# Designing a nanobody against Immunity protein 42

How does a binder grip a surface that water already solvates well? This site on Immunity protein 42, from Gammaproteobacteria, mixes carboxylates and hydroxyls with aromatic rings and an arginine. A binder must cover the nonpolar patches while giving each buried polar group a new partner.

The target, possibly one domain of the protein: MIFGNPYRFAIWTDYIPQWGESYKNGLFHLIINGNLYPHNIRTSTLSSDLLEITDNDCALISHPQNEDIFSLSTEHAFKELLNLAYPEPSQEDEYPEQTFDYIITSSNISESGGRFFAIADGKSLRIIGGVTERLVEDRSGNGNRWEYINKPFIEDITLSKKEVDIIMADVKKYAEAFLNE

The starting nanobody: EVQLVESGGGLVQPGGSLRLSCAASGFKRSSYIIGWFRQAPGQEREFVALIKSLGGRTDYSDSAKGRFTISRDNAKNTVYLQMNSLKPEDTGVYFCAAGHFGTRKSDPGEYAYWGQGTQVTVSS

Here is the predicted structure of the unmutated complex.
Amino acid sequence: MIFGNPYRFAIWTDYIPQWGESYKNGLFHLIINGNLYPHNIRTSTLSSDLLEITDNDCALISHPQNEDIFSLSTEHAFKELLNLAYPEPSQEDEYPEQTFDYIITSSNISESGGRFFAIADGKSLRIIGGVTERLVEDRSGNGNRWEYINKPFIEDITLSKKEVDIIMADVKKYAEAFLNE
Amino acid sequence: EVQLVESGGGLVQPGGSLRLSCAASGFKRSSYIIGWFRQAPGQEREFVALIKSLGGRTDYSDSAKGRFTISRDNAKNTVYLQMNSLKPEDTGVYFCAAGHFGTRKSDPGEYAYWGQGTQVTVSS
Repeated sequence: MIFGNPYRFAIWTDYIPQWGESYKNGLFHLIINGNLYPHNIRTSTLSSDLLEITDNDCALISHPQNEDIFSLSTEHAFKELLNLAYPEPSQEDEYPEQTFDYIITSSNISESGGRFFAIADGKSLRIIGGVTERLVEDRSGNGNRWEYINKPFIEDITLSKKEVDIIMADVKKYAEAFLNE
Repeated sequence: EVQLVESGGGLVQPGGSLRLSCAASGFKRSSYIIGWFRQAPGQEREFVALIKSLGGRTDYSDSAKGRFTISRDNAKNTVYLQMNSLKPEDTGVYFCAAGHFGTRKSDPGEYAYWGQGTQVTVSS
């Protein structure tokens, strides 16, 4: 099922019982300006992705206020949000403090290299993000590593809080129909 | 002030078992991931297992799958790593770490909080 407007912002999720016995697996994508995140079909564990996106701490629901960031350009706002959530380590601070308030990235999206945030100001919610890294085979052949994408495409769309709340309420109802079985 | 305290490390023979504990407190959010990482001398921290607070989903590295079991006792706010059929390759310092639900499981740089570690040595 697609919840919302796929030409602006929507969530595509479908429970597919044939994809797993131990977990409730299926499809989970954000759709922003007609683009899918993740870009490709891949199995989602819906008891992870749907519970994460519908949690009260998810920025699609909590609507974290930040006038200063909301007013920034696409590039500056995204860089600021990335630095709040995933600050660069340094010799002085190998594990710097993280701010999770603005994150909307669920597990399936993050494991596909995606980073997405929401910021509120007044009655509006700005959704901003993209795929910034890709998983590549390590030179040693003993695993994979994340590689930064040069000049990534960053989605940037503003919706009313009310429009997003309707979408998220419908997604919550869908999730409750089968995750509580 | 998130705090993670590991315990249960020690010396064990190959084929033996060991249970690690991670006492976790101070979270301001209901949604978080607790993972175990290990580090052998001269190597980077390697993902072992995780458990999500939301939904209880677990995940394992290829080397842990089938031998290790991660679990959570909500009443004690404690995460356990049951390690069975231990091998010399499992030797290292085991760290408990915590991150946000969007944290990439195998990337230690995305975990915001770390314990001090507990030594596990598998040798005859």

All structures and binding effects here come from computation, not experiment. Each variant is compared with the working design, the best so far. Numbering is sequential along each chain, and CDR1 to CDR3 are the nanobody's binding loops.

## Glutamine in place of Arg57, asparagine in place of Arg104

This variant is predicted to bind far worse. Binder Arg57, in CDR2, contacts target Tyr23 and Thr45. Binder Arg104, in CDR3, lies against target Ser110, Glu111 and Trp146 and forms a salt bridge with Glu133. The variant has no reliable pose. Short, neutral asparagine cannot replace that bridge, but either change could be responsible.

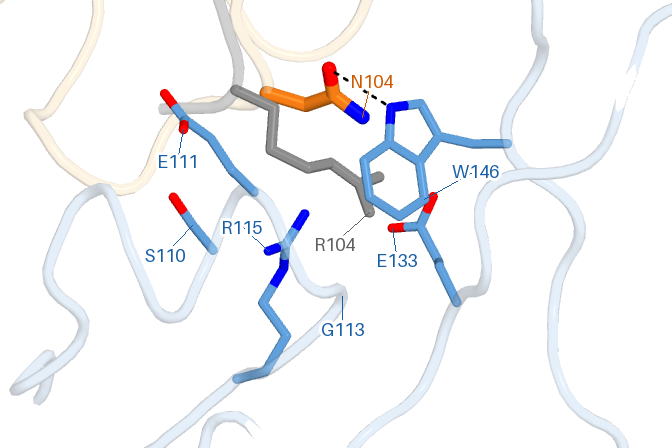
Asparagine (orange) in place of Arg104 (gray), with target residues including Glu133 and Trp146 in blue. Throughout, dashed lines are the polar contacts of just the one model drawn; the text follows the consensus of the predictions, so the two can differ.

## Glutamine in place of Gly102

Predicted affinity falls sharply. The backbone of binder Gly102, in CDR3, hydrogen-bonds to target Ser110. With glutamine the model cannot place the binder confidently, perhaps because a long side chain crowds this close approach.

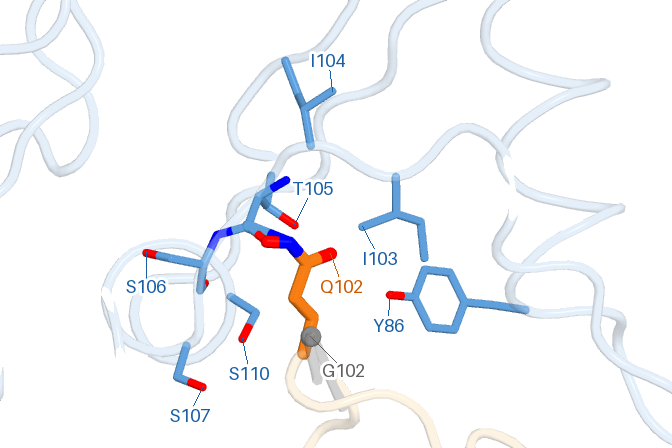
Glutamine in place of Gly102, near target Tyr86, Thr105 and Ser110.

## Lysine in place of Arg104, arginine in place of Tyr111

With these CDR3 changes, the nanobody is expected to be a much weaker binder. Its pose is uncertain. Lysine keeps the charge that pairs with target Glu133 but lacks arginine's flat end, which may suit target Trp146. Binder Tyr111 only grazes target Gln98, though its replacement could also matter.

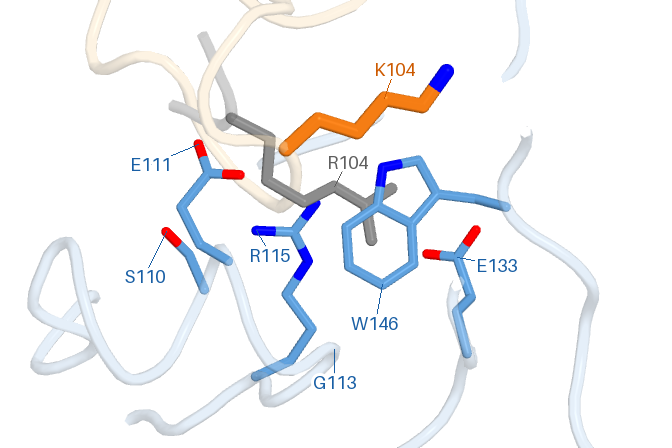
Lysine in place of Arg104, overlaid on the earlier pose near target Glu133 and Trp146.

## Phenylalanine in place of His100, valine in place of Glu110

By the model, this variant is far less likely to bind. In CDR3, His100 rests on target Phe100 and Ile103, while binder Glu110 meets target Tyr86 and pairs with Arg115. No dependable pose emerges. Valine cannot form that salt bridge, a plausible cost, but the two changes are not separated here.

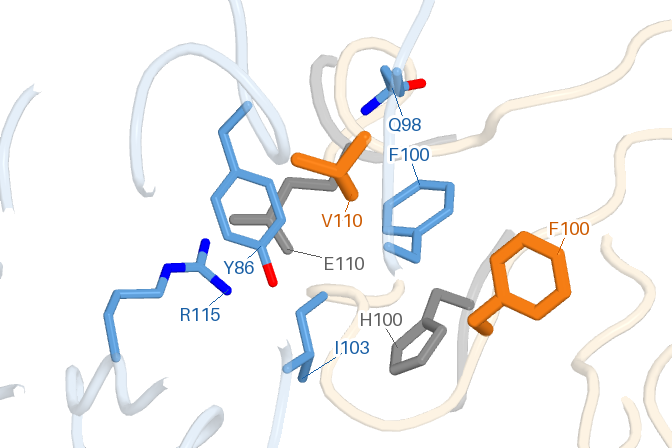
Phenylalanine and valine in place of His100 and Glu110, near target Tyr86, Phe100 and Arg115.

## Tyrosine in place of Gly102

The nanobody is predicted to bind much worse. Glycine's backbone bonds to target Ser110, whereas tyrosine leaves the binding geometry unresolved. As with glutamine, too much bulk is a reasonable inference.

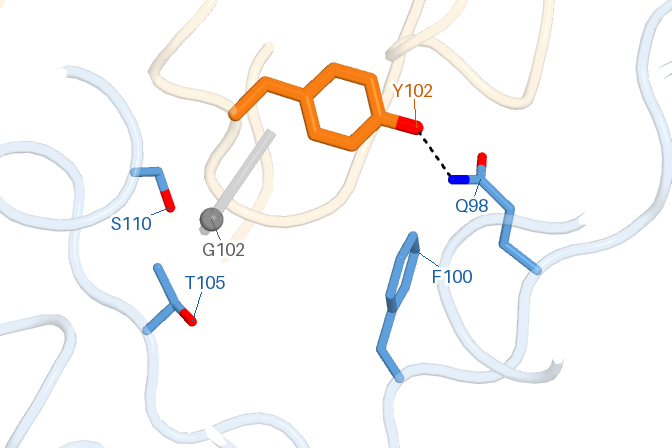
Tyrosine in place of Gly102, near target Thr105 and Ser110.

## Tyrosine in place of Ser30

Predicted affinity falls steeply. In CDR1, a backbone hydrogen bond to target Asp57 gives way to packing against that residue. Binder Ser31 gains a hydrogen bond to target Asp55, but binder Phe101 loses contact with target Thr105. Accommodating the ring may shift the neighboring loops.

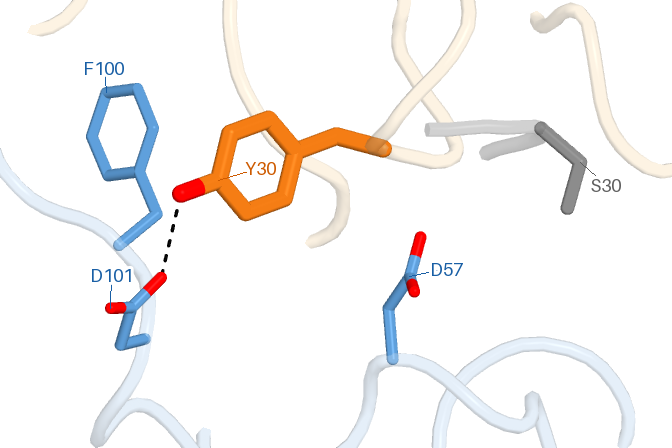
Tyrosine in place of Ser30 near target Asp57, with the old binder overlaid on the new pose.

## Tryptophan in place of His100, isoleucine in place of Thr103

This CDR3 variant is expected to be a weaker binder. Tryptophan keeps contact with target Phe100 but loses Ile103. Isoleucine, replacing a scarcely engaged threonine, hydrogen-bonds through its backbone to target Ser110, and binder Arg104 also gains a bond there. However, binder Phe101 loses its hold on target Thr105, Ser106 and Ser107, which may outweigh those gains.

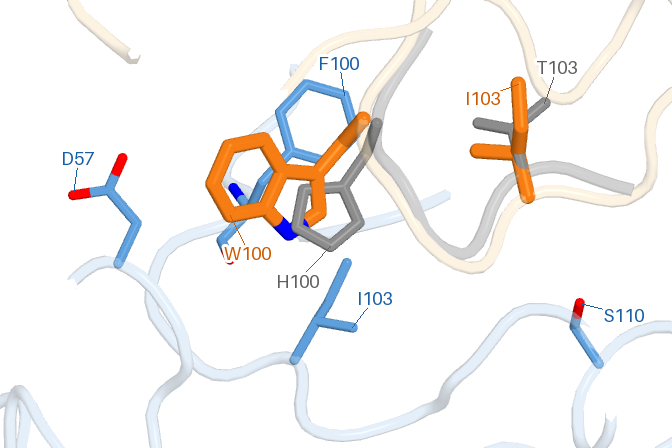
Tryptophan and isoleucine in place of His100 and Thr103, near target Phe100, Ile103 and Ser110.

## Threonine in place of Tyr111

Binding becomes far less likely, by the model, and no trustworthy pose remains. The tyrosine's faint contact with target Gln98 does not explain this. Its ring might instead support the shape of CDR3.

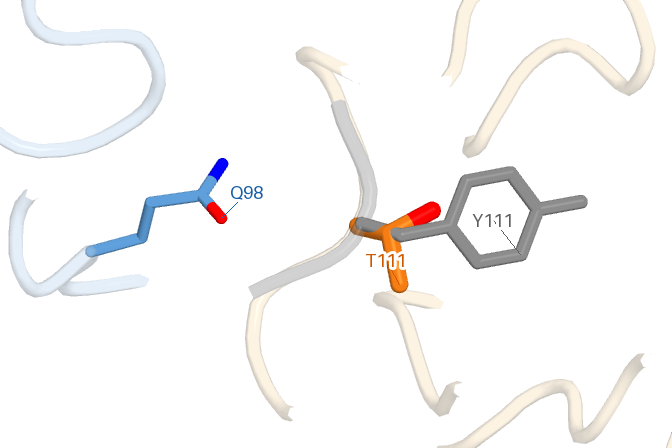
Threonine in place of Tyr111, beside target Gln98.

## Valine in place of Glu110

Alone, this change makes predicted affinity fall a long way. The new pose is uncertain, but valine has no charge to offer target Arg115. Glutamate's salt bridge seems worth keeping despite the like charge of target Glu133 nearby.

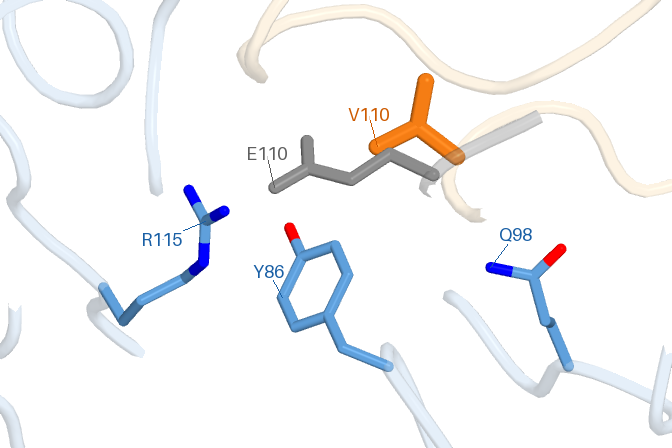
Valine in place of Glu110, near target Tyr86, Gln98 and Arg115.

## Serine in place of Gly102

This variant is predicted to bind better and becomes the working design. Serine keeps the backbone bond to target Ser110, adds another to Arg115, hydrogen-bonds to Tyr86 and nestles against Thr105. Binder Ser30 loses its bond to target Asp57, and binder Phe101 leaves target Cys58 and Thr105. Serine appears small enough to fit where glutamine and tyrosine do not, while supplying a hydroxyl to polar surroundings.

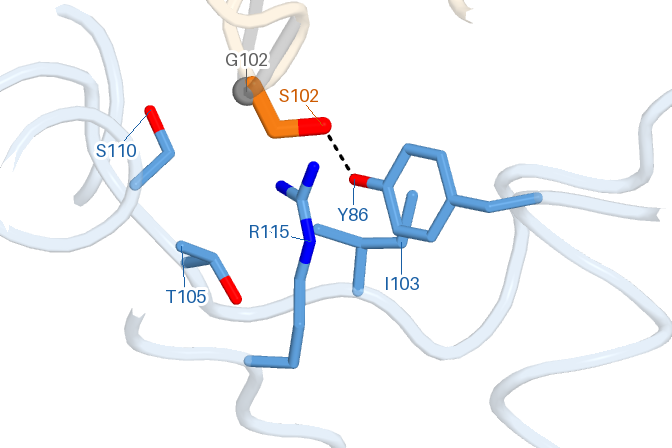
Serine in place of Gly102, among target Tyr86, Thr105, Ser110 and Arg115.

## Asparagine in place of Ala112

A much weaker binder is expected. This CDR3 position keeps its backbone bond and packing with target Gln98 and adds contact with target Phe100, but binder Glu110 loses the backbone bond it makes to Gln98 in the working design. The larger, polar side chain may displace the loop, though the contacts hardly explain so large a loss.

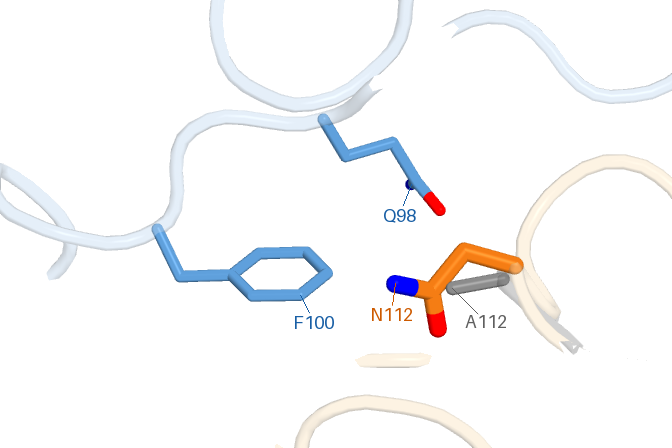
Asparagine in place of Ala112, beside target Gln98 and Phe100.

## Methionine in place of Leu54, serine in place of Glu110

Predicted affinity falls greatly. In CDR2, leucine touches target Leu51 and Glu52, whereas methionine retains only Leu51. The new serine loses the salt bridge to target Arg115 and scarcely reaches Tyr86 or Gln98. This echoes valine at the same position, although methionine may contribute.

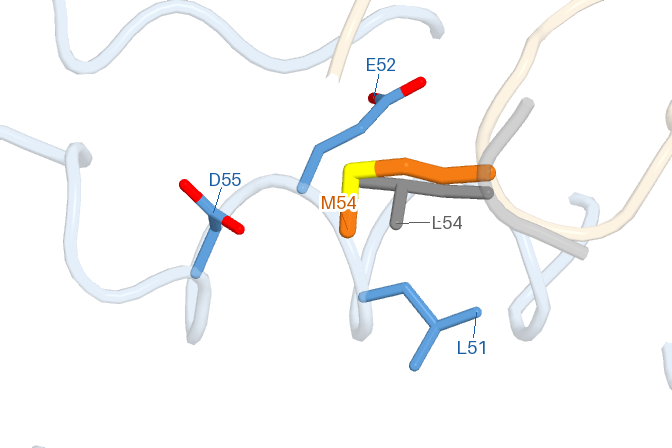
Methionine in place of Leu54, near target Leu51, Glu52 and Asp55.

## Serine in place of Arg57, valine in place of Asp107

The result is expected to be a stronger binder, so both changes join Ser102 in the working design. Binder Ser57 stays against target Tyr23 but gives up arginine's packing and hydrogen bond with Thr45. In CDR3, valine only brushes target Trp146, as aspartate does. The contacts do not explain the gain. Removing charges might lower the cost of shedding water, but neither change is tested alone.

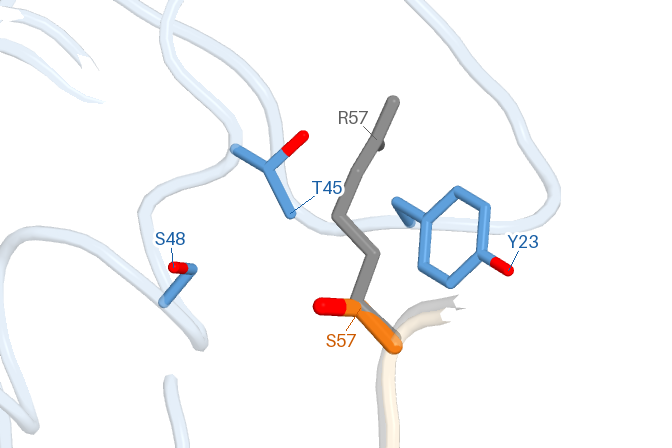
Serine in place of Arg57, near target Tyr23, Thr45 and Ser48.

## Leucine in place of Phe101

Predicted affinity is about level, and the working design keeps phenylalanine. Leucine trades this CDR3 residue's contacts with target Glu52, Ser106 and Ser107 for packing against Thr105. Binder Ser102 gains contact with target Ile103 but loses its bond to target Ser110. These exchanges seem to balance.

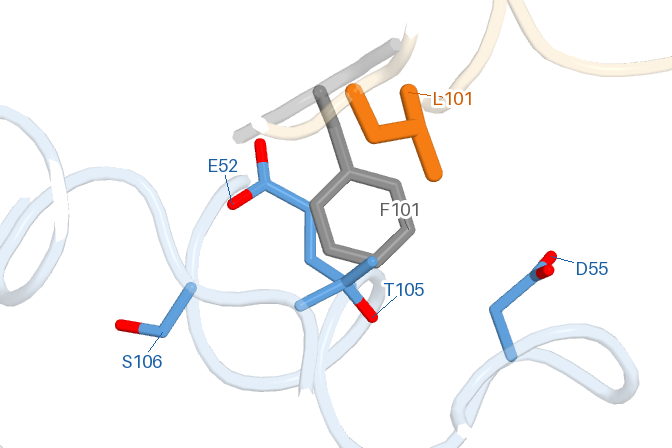
Leucine in place of Phe101, near target Glu52, Thr105 and Ser106.

## Aspartate in place of Glu110

This variant is predicted to bind about as well, and glutamate stays. The shorter acid loses contact with target Tyr86 but preserves the Arg115 salt bridge and the backbone bond to Gln98. Binder Ala112 gains packing against target Gln98. Taken with valine and serine, this suggests that charge matters more than length.

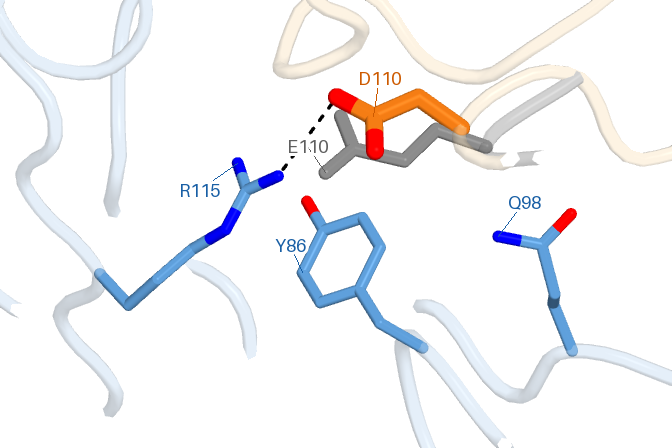
Aspartate in place of Glu110, near target Tyr86, Gln98 and Arg115.

## What this target wants from a binder

The best design overall: EVQLVESGGGLVQPGGSLRLSCAASGFKRSSYIIGWFRQAPGQEREFVALIKSLGGSTDYSDSAKGRFTISRDNAKNTVYLQMNSLKPEDTGVYFCAAGHFSTRKSVPGEYAYWGQGTQVTVSS

It carries serine in place of Arg57, serine in place of Gly102 and valine in place of Asp107, and is predicted to bind far better than the starting nanobody.

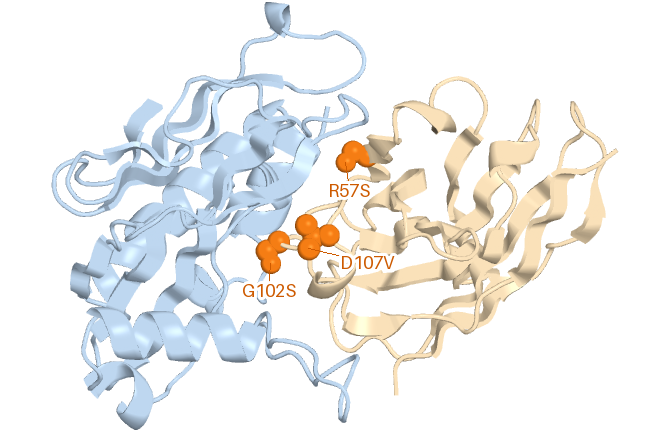
The final complex, with the target pale blue, the binder pale orange and the changed side chains as orange spheres.

The predictions favor an interface carried largely by CDR3. They call for a small polar residue at binder position 102, an acid at 110 facing target Arg115, and a hydrophobic residue at 101, where phenylalanine and leucine fare alike. Binder His100 covers target Phe100 and Ile103, and binder Arg104 reaches target Glu133 and Trp146. Both look worth keeping, though neither is changed alone.

Around this core, untested contacts complete the modelled interface. Binder Arg29 pairs with target Asp57 and Asp101, binder Lys52 pairs with target Glu52, and the nanobody's framework residues Arg45 and Trp114 meet target Tyr95.

Serine at binder position 57 and valine at 107 are favored as a pair. The predictions disfavor bulk at 102, loss of the acid at 110, tyrosine at 30, asparagine at 112 and replacement of binder Tyr111, even though that residue hardly meets the target.